# Substitutions in a minibinder against the putative ribosomal N-acetyltransferase YdaF

Target, putative ribosomal N-acetyltransferase YdaF from Roseobacteraceae: MTQTVPVMTGPPPLTLTGPRVTLRAPVDADARARMALGYDPGILQAYGQDIAATAAFTPERSESWLAEQRGAGAWMITVDDVLIGTVRLHSPVEADRRAQIAIGLLDATQLGRGFGTEALRLVIDHAFDGLNLHRLSLRVLADNTRAIRCYARLGFVEEGRERQSARVPDGWQDDLIMGLLAADWDGGAA

Starting binder: LPGYEGVELREVVVRVKKGYVMIYLRYLYKGKEYEEAHRLTLKDGRDFLKYLLDNHKIEKFEIIIR

In silico complex, binder last:
Amino acid sequence: MTQTVPVMTGPPPLTLTGPRVTLRAPVDADARARMALGYDPGILQAYGQDIAATAAFTPERSESWLAEQRGAGAWMITVDDVLIGTVRLHSPVEADRRAQIAIGLLDATQLGRGFGTEALRLVIDHAFDGLNLHRLSLRVLADNTRAIRCYARLGFVEEGRERQSARVPDGWQDDLIMGLLAADWDGGAA
Amino acid sequence: LPGYEGVELREVVVRVKKGYVMIYLRYLYKGKEYEEAHRLTLKDGRDFLKYLLDNHKIEKFEIIIR
């Protein structure tokens, strides 16, 4: 009988460092940094599930956003100490040793530079080795070809399509479900 | 790589992977405890470990190979 896997409960996450990105626990200053980033149409379209809100970022909304980011499986993505996004593990099923992973870059100028991939590698390594998870899964808009290619390069496999599961400005879009098993993880083209 | 001058290195765990390493550190600095992990190439990981070993007394050291 394997040990119970700790997922999404417990102390703030440890800092994870890659070549260019650092993943760290949220700090109070992140609310101001989030407010300064505002809403970017390119970000909303590319990562709508995590940043689909259209309301202005007031001080109150920024503090609420920060409160949502605190937790055992939640990291701020930084480059040279500048906040560029978030990544988290969520929706744990402890008995199955699985969780979902979600990432959102908040600064459109940082898209396409490989930072999301680097952040995902760090969290996936930690999820499988440090948290002893068996499986990770995610949902992604079917039209988000950049994200889908990123996940596929990391070894995620398409497992299903949820019809019209996402409300978007122009109507409804499908979500793809993708999964990754610990046994198949190879470091993500290290 | 980053300087760890003045830290008291409590624990180092090295997880060796195919083509890279994860190096986990727990240390004390100016009275506070820190934990962090580094994903490094094999070469950079070796260089970082040599730096840590040459400049610190490590209370607990472990290498894990799959």
């Amino acid at each position: 009988m394997t040990q119970t896997v700790p997922v999404m409960t417990g102390p703030p996450p440890l800092t994870l460092t890659g070549p260019r990105v650092t993943l760290r626990a949220p700090v109070d200053a992140d609310a101001r940094a989030r407010m300064a980033l505002g809403y970017d149409p390119g970000i909303l379209q590319a990562y709508g599930q995590d940043i689909a809100a259209t309301a202005a970022f007031t001080p109150e909304r920024s503090e609420s956003w920060l409160a949502e980011q605190r937790g055992a499986g939640a990291w701020m993505i930084t480059v040279d100490d500048v906040l560029i996004g978030t990544v988290r593990l969520h929706s744990p099923v402890e008995a199955d040793r699985r969780a979902q992973i979600a990432i959102g870059l908040l600064d459109a100028t940082q898209l396409g530079r490989g930072f999301g991939t680097e952040a995902l590698r760090l969290v996936i390594d930690h999820a499988f080795d440090g948290l002893n998870l068996h499986r990770l899964s995610l949902r992604v808009l079917a039209d988000n070809t950049r994200a889908i290619r990123c996940y596929a390069r990391l070894g995620f496999v398409e497992e299903g399509r949820e019809r019209q599961s996402a409300r978007v400005p122009d109507g409804w879009q499908d979500d793809l479900i993708m999964g990754l098993l610990a046994a198949d993880w190879d470091g993500g083209a290290a | 790589l980053p300087g760890y001058e003045g830290v008291e290195l409590r624990e180092v765990v090295v997880r060796v992977k195919k083509g890279y390493v994860m190096i986990y550190l727990r240390y004390l600095y100016k009275g506070k405890e820190y934990e962090e992990a580094h994903r490094l190439t094999l070469k950079d990981g070796r260089d970082f470990l040599k730096y840590l070993l040459d400049n610190h007394k490590i209370e607990k050291f472990e290498i894990i190979i799959r």

All structures and binding effects described here were predicted by computation, and none was measured.

## The third binder strand and the C terminus

With E35I, predicted binding stayed level with that of the starting design, which remained the baseline. Glu35, on the binder's third strand, had only grazed target Leu14 and Thr15. Ile35 rested against Leu14 and formed a backbone hydrogen bond with Thr15, but these contacts brought no clear benefit.

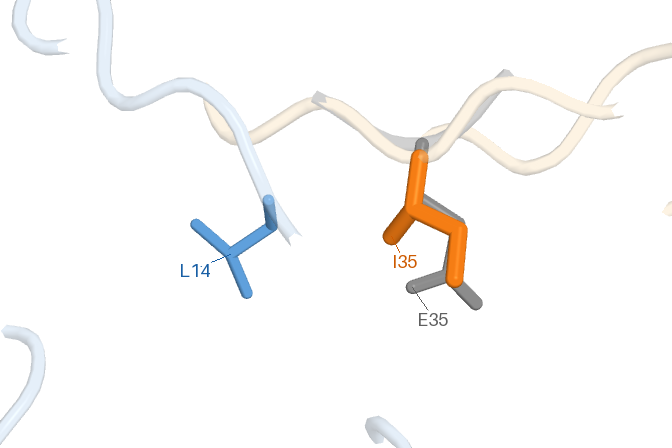
E35I beside target Leu14, with the old side chain in gray, the new one in orange and the target residue in blue. Throughout, dashed lines are the polar contacts of just the one model drawn; the text follows the consensus of the predictions, so the two can differ.

R66E was predicted to give a worse binder. Arg66, the binder's last residue, had no stable target contact, yet the variant could not be placed reliably on the target. No lost contact explained this, although the added negative charge may have been repelled by target Asp129 nearby.

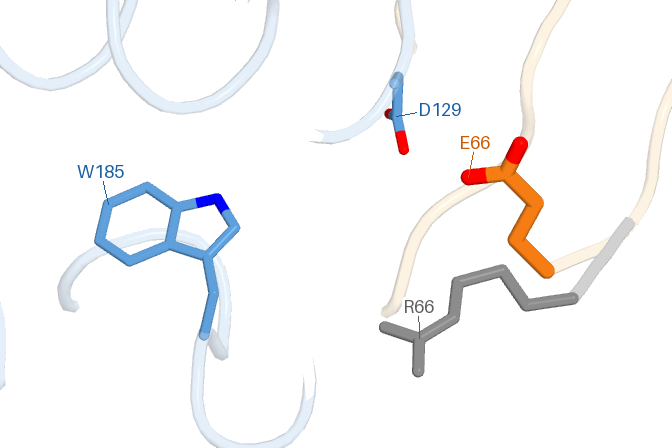
R66E laid onto the earlier design's pose, with target Asp129 and Trp185.

R39G yielded a binder expected to grip less firmly than the baseline. Binder Arg39 had paired its backbone with target Thr17, lain against Leu122 and the like-charged Arg121, formed a salt bridge with Asp125 and hydrogen-bonded to the Gly187 backbone. The variant had no dependable binding pose, probably because glycine supplies none of these side-chain contacts and tends to loosen a strand.

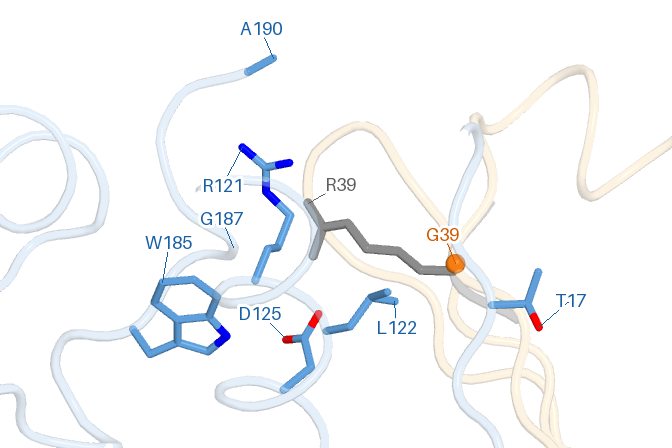
R39G with target Thr17, Arg121, Leu122, Asp125, Trp185, Gly187 and Ala190.

The E35R variant was modelled as binding about as tightly as the baseline. Like the glutamate, Arg35 made only glancing contact with target Leu14 and Thr15, suggesting that the sign of the charge mattered little here. Glu35 was retained.

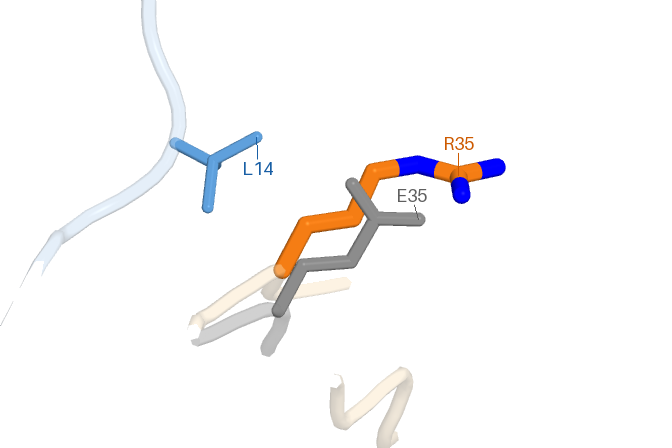
E35R beside target Leu14.

Computed binding strength for A37L was level with the baseline. Binder Leu37 preserved the alanine's backbone hydrogen bonds to target Thr15 and Thr17 and added contact with Leu16. The site appeared to accept a larger nonpolar group without rewarding it, and the substitution was not kept.

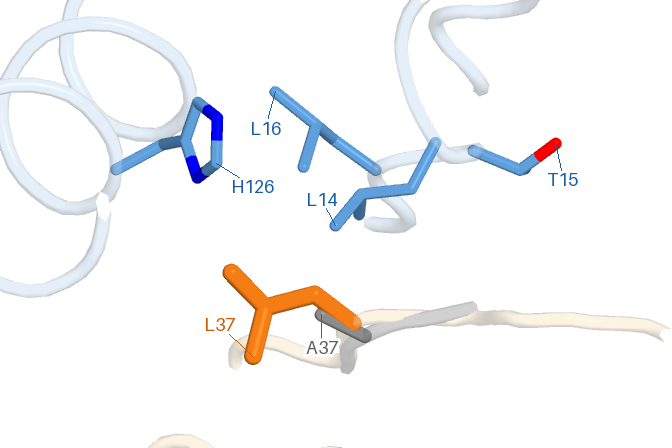
A37L with target Leu14, Thr15, Leu16 and His126.

## Around target Leu14 and Asp129

With Y24E, predicted binding dropped. Tyr24, on the binder's second strand, had leaned against target Leu14, whereas the variant gave no reliable complex. Replacing an aromatic ring with a carboxylate probably removed useful packing and put charge beside a hydrophobic side chain.

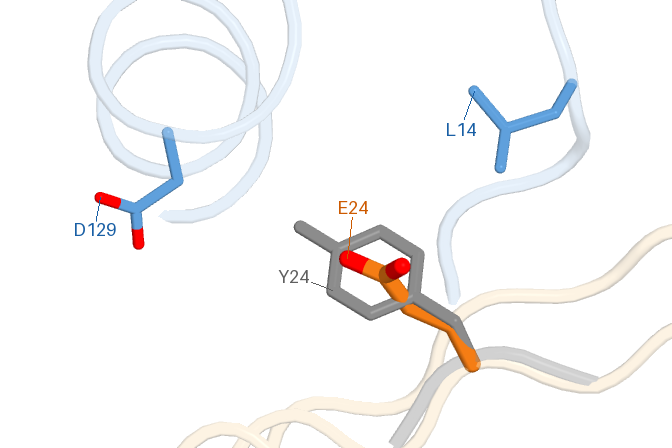
Y24E laid onto the earlier design's pose, with target Leu14 and Asp129.

A37K was assessed computationally as a probable loss in binding. Binder Ala37 had paired through its backbone with target Thr15 and Thr17, and with lysine the binder's placement became uncertain. Since leucine had been tolerated, the likely difficulty was accommodating a long, charged side chain near target Leu16.

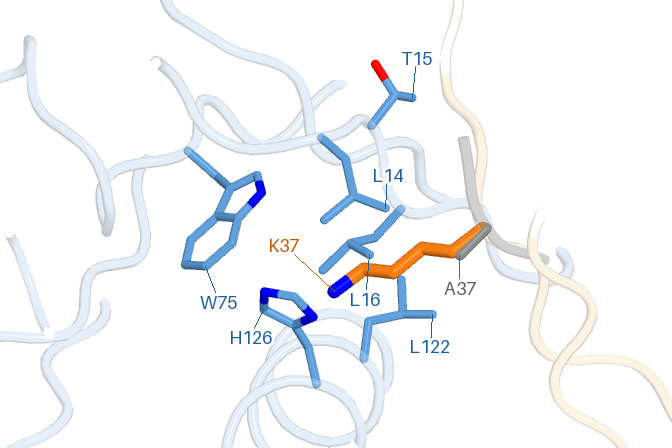
A37K laid onto the earlier design's pose, with target Leu14, Thr15, Leu16, Trp75, Leu122 and His126.

R15E produced a binder predicted to hold the target less firmly than the baseline. Arg15, on the binder's first strand, had lain against target Asp129. No trustworthy pose emerged for the variant, plausibly because two negative charges would have faced each other.

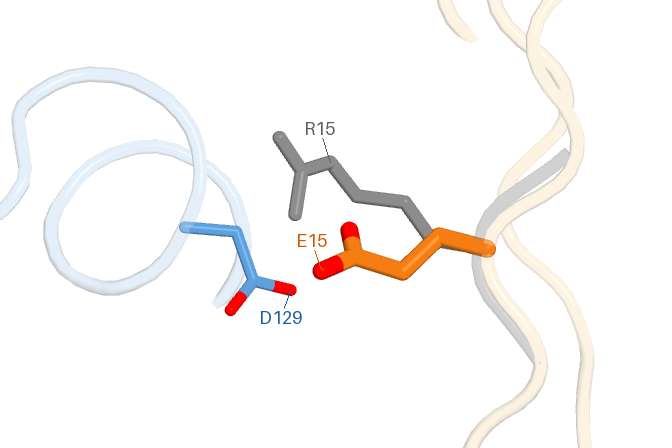
R15E laid onto the earlier design's pose, with target Asp129.

The R66N variant was expected to bind about as tightly as the baseline and was not adopted. Neither side chain engaged the target consistently. This tolerance of a neutral residue suggested that R66E had suffered more from gaining an acid than from losing the arginine.

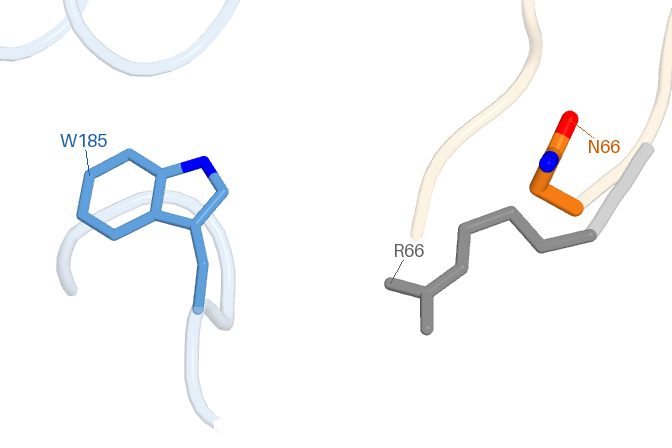
R66N with target Trp185.

Predicted binding strength for E35L was higher than for the baseline. Where Glu35 had only brushed the target, Leu35 packed against target Met8 and Leu14 and made a backbone hydrogen bond with Thr15, and the binder shifted position. Isoleucine had made the Leu14 and Thr15 contacts without benefit, so hydrophobicity alone seemed insufficient. Leucine branches farther from the backbone, which may have let it fit this nonpolar patch better. The variant became the baseline.

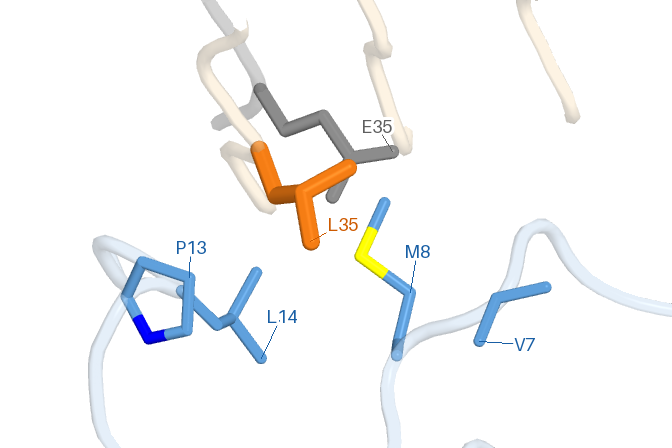
E35L with target Val7, Met8, Pro13 and Leu14.

With K17E, predicted binding fell sharply from the new baseline. Lys17, on the binder's first strand, had formed a salt bridge with target Asp129, and the variant could not be positioned with confidence. The reversal probably turned attraction into repulsion, consistent with the result for R15E beside the same aspartate.

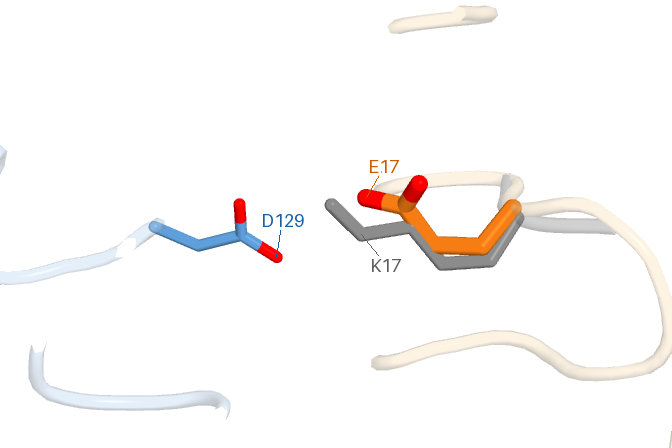
K17E laid onto the earlier design's pose, with target Asp129.

## The fourth binder strand and the contact with target Thr17

I64H was predicted to be roughly neutral. Neither isoleucine nor histidine at this position on the binder's fourth strand made lasting contact with the target. The pose moved and binder Tyr24 gained a hydrogen bond to target Asp129, but without evident advantage, so the baseline stood.

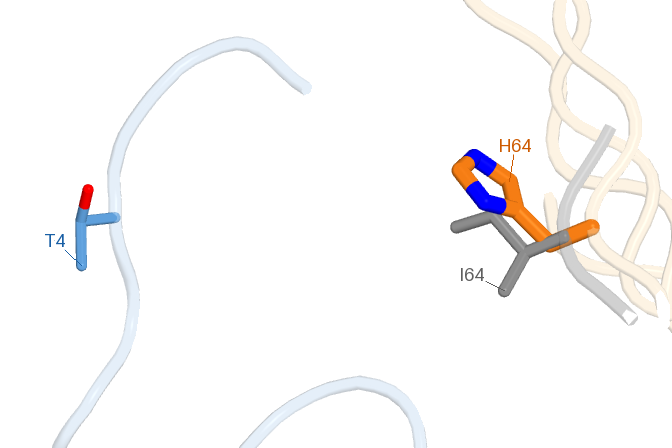
I64H with target Thr4.

H38N gave a binder whose computed grip was weaker than that of the baseline. His38, on the binder's third strand, had rested on target Thr17, and the variant lacked a well-defined pose. The smaller amide may have covered the threonine less effectively than the ring, and asparagine is also generally less suited to strands.

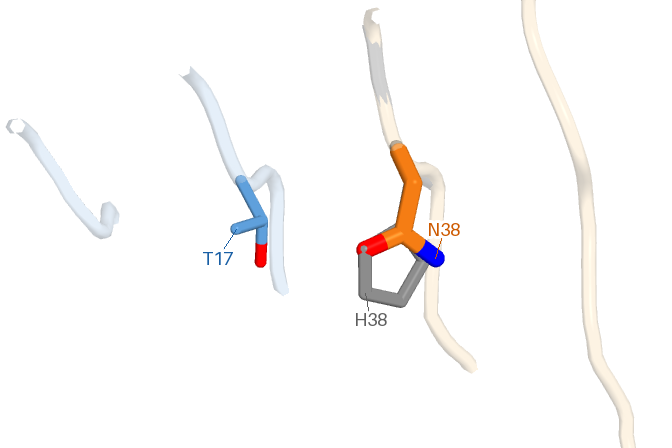
H38N beside target Thr17.

The I64Q variant was predicted to bind about as tightly as the baseline and was set aside. Gln64, like Ile64, had no persistent partner on the target. Elsewhere, binder Arg15 gained a hydrogen bond to the backbone of target Asp129, and binder Tyr24 gained one to the same residue. As with I64H, additional hydrogen bonding did not by itself signal a better design.

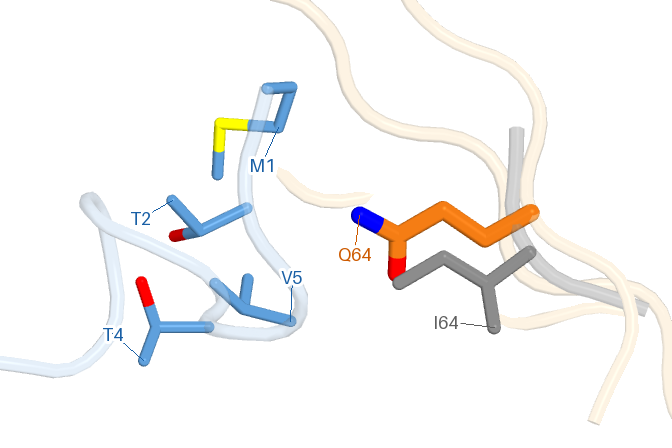
I64Q with target Met1, Thr2, Thr4 and Val5.

## The helix-facing surface and the binder's N terminus

Modelled binding strength for M22I exceeded that of the baseline. Both methionine and isoleucine, on the binder's second strand, lay against target Asp125, so the contacts did not explain the gain, although the pose shifted. The β-branched isoleucine may have steadied the strand and offered a less flexible surface. The substitution was carried forward with E35L.

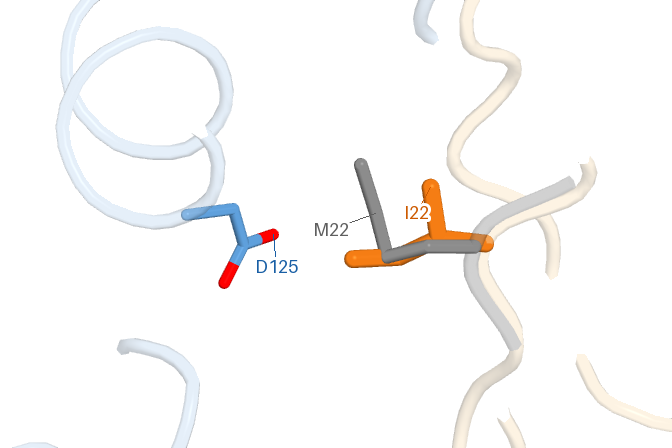
M22I beside target Asp125.

With R15F, predicted binding rose substantially. In the baseline, binder Arg15 both touched target Asp129 and formed a salt bridge with it, and Phe15 kept only the packing. Meanwhile, binder Lys17 gained packing against Asp129, and binder Tyr24 gained both packing and a hydrogen bond with target His126. The aromatic ring may have seated the sheet better against the target helix, outweighing the lost salt bridge. This variant became the baseline.

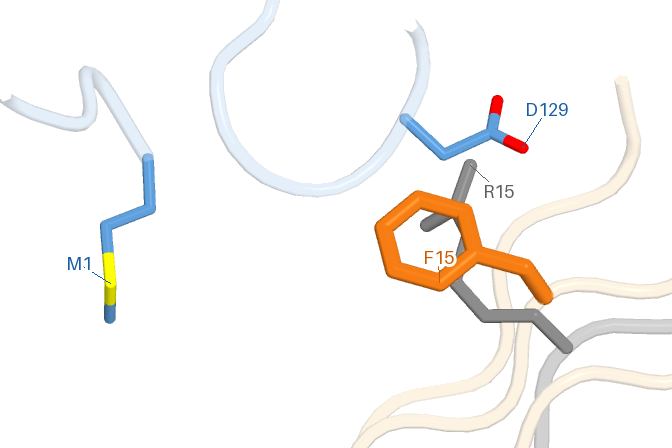
R15F with target Met1 and Asp129.

R39L was predicted to give a much worse binder. Leu39 retained the backbone pairing with target Thr17 and the packing against Arg121 and Leu122, but lost the salt bridge to Asp125 and the hydrogen bond to the Gly187 backbone. The pose also changed, and binder Lys17 no longer packed against target Asp129. The arginine's polar contacts thus appeared to be worth far more than any repulsion from target Arg121 cost.

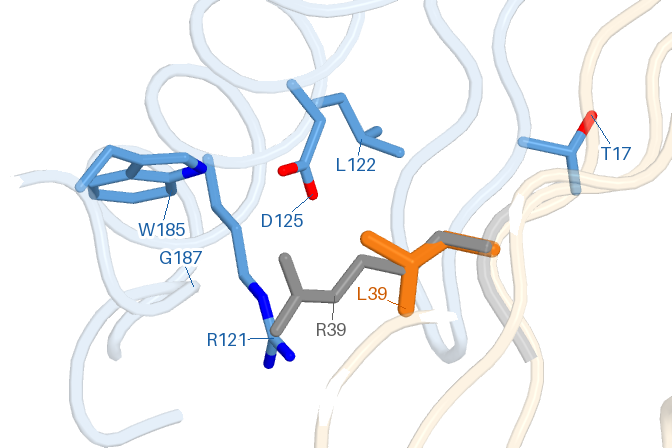
R39L with target Thr17, Arg121, Leu122, Asp125, Trp185 and Gly187.

L1M yielded a binder expected to grip just as firmly as the baseline. The pose shifted, but the binder's first residue made no sustained target contact as either leucine or methionine. Leu1 was retained.

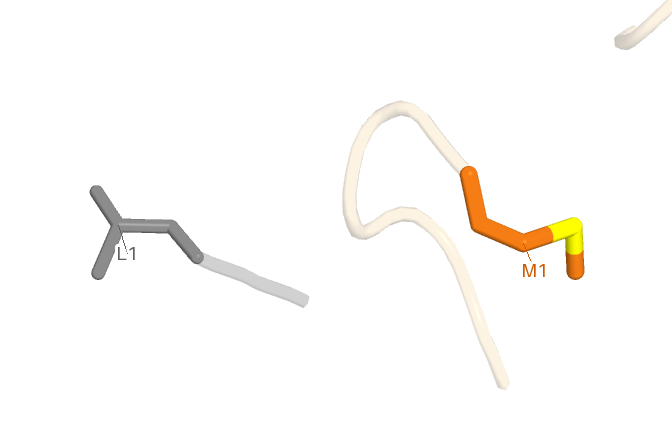
L1M with the old binder laid onto the new pose and no target residue near enough to be drawn.

## The assembled interface

The best design overall combined E35L, M22I and R15F. Its interface was modelled with confidence, and it was predicted to bind far better than the starting design.

Final binder: LPGYEGVELREVVVFVKKGYVIIYLRYLYKGKEYLEAHRLTLKDGRDFLKYLLDNHKIEKFEIIIR

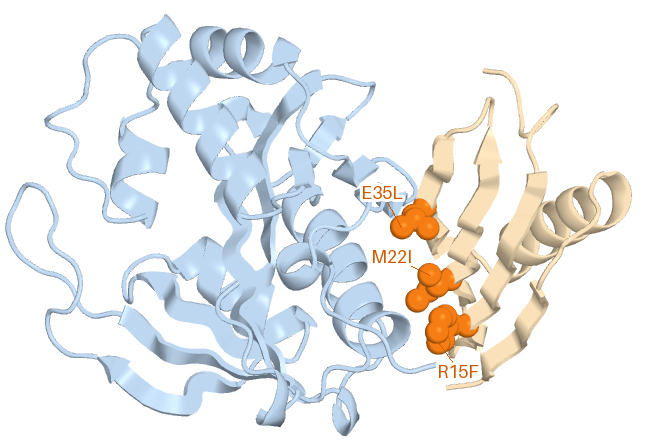
The final complex, with the target in pale blue, the binder in pale orange and the side chains introduced by R15F, M22I and E35L as orange spheres.

Along the target strand, the predictions favored backbone pairing of binder positions 35, 37 and 39 with target Thr15 and Thr17. Leucine did best at position 35, where it finally lay against target Pro12 and Leu14. Position 37 accepted nonpolar alanine or leucine, and position 38 preferred histidine to asparagine. Position 39 called for arginine, whose long side chain combined packing with polar contacts to target Asp125 and Gly187.

Against the target helix, the predictions favored aromatic and nonpolar packing supported by positive charge. Binder Tyr20, which was never varied, and Ile22 covered target Asp125, while binder Tyr24 engaged target His126. Target Asp129 was met by the ring of binder Phe15 and by salt bridges from Lys17 and Arg66, although Arg66 had been replaceable by asparagine in the starting design. Binder positions 1 and 64 were indifferent to the substitutions tried.

The changes to avoid, according to the predictions, were glutamate at binder positions 15, 17, 24 or 66 near this acidic surface, lysine at 37, asparagine at 38 and loss of the arginine at 39.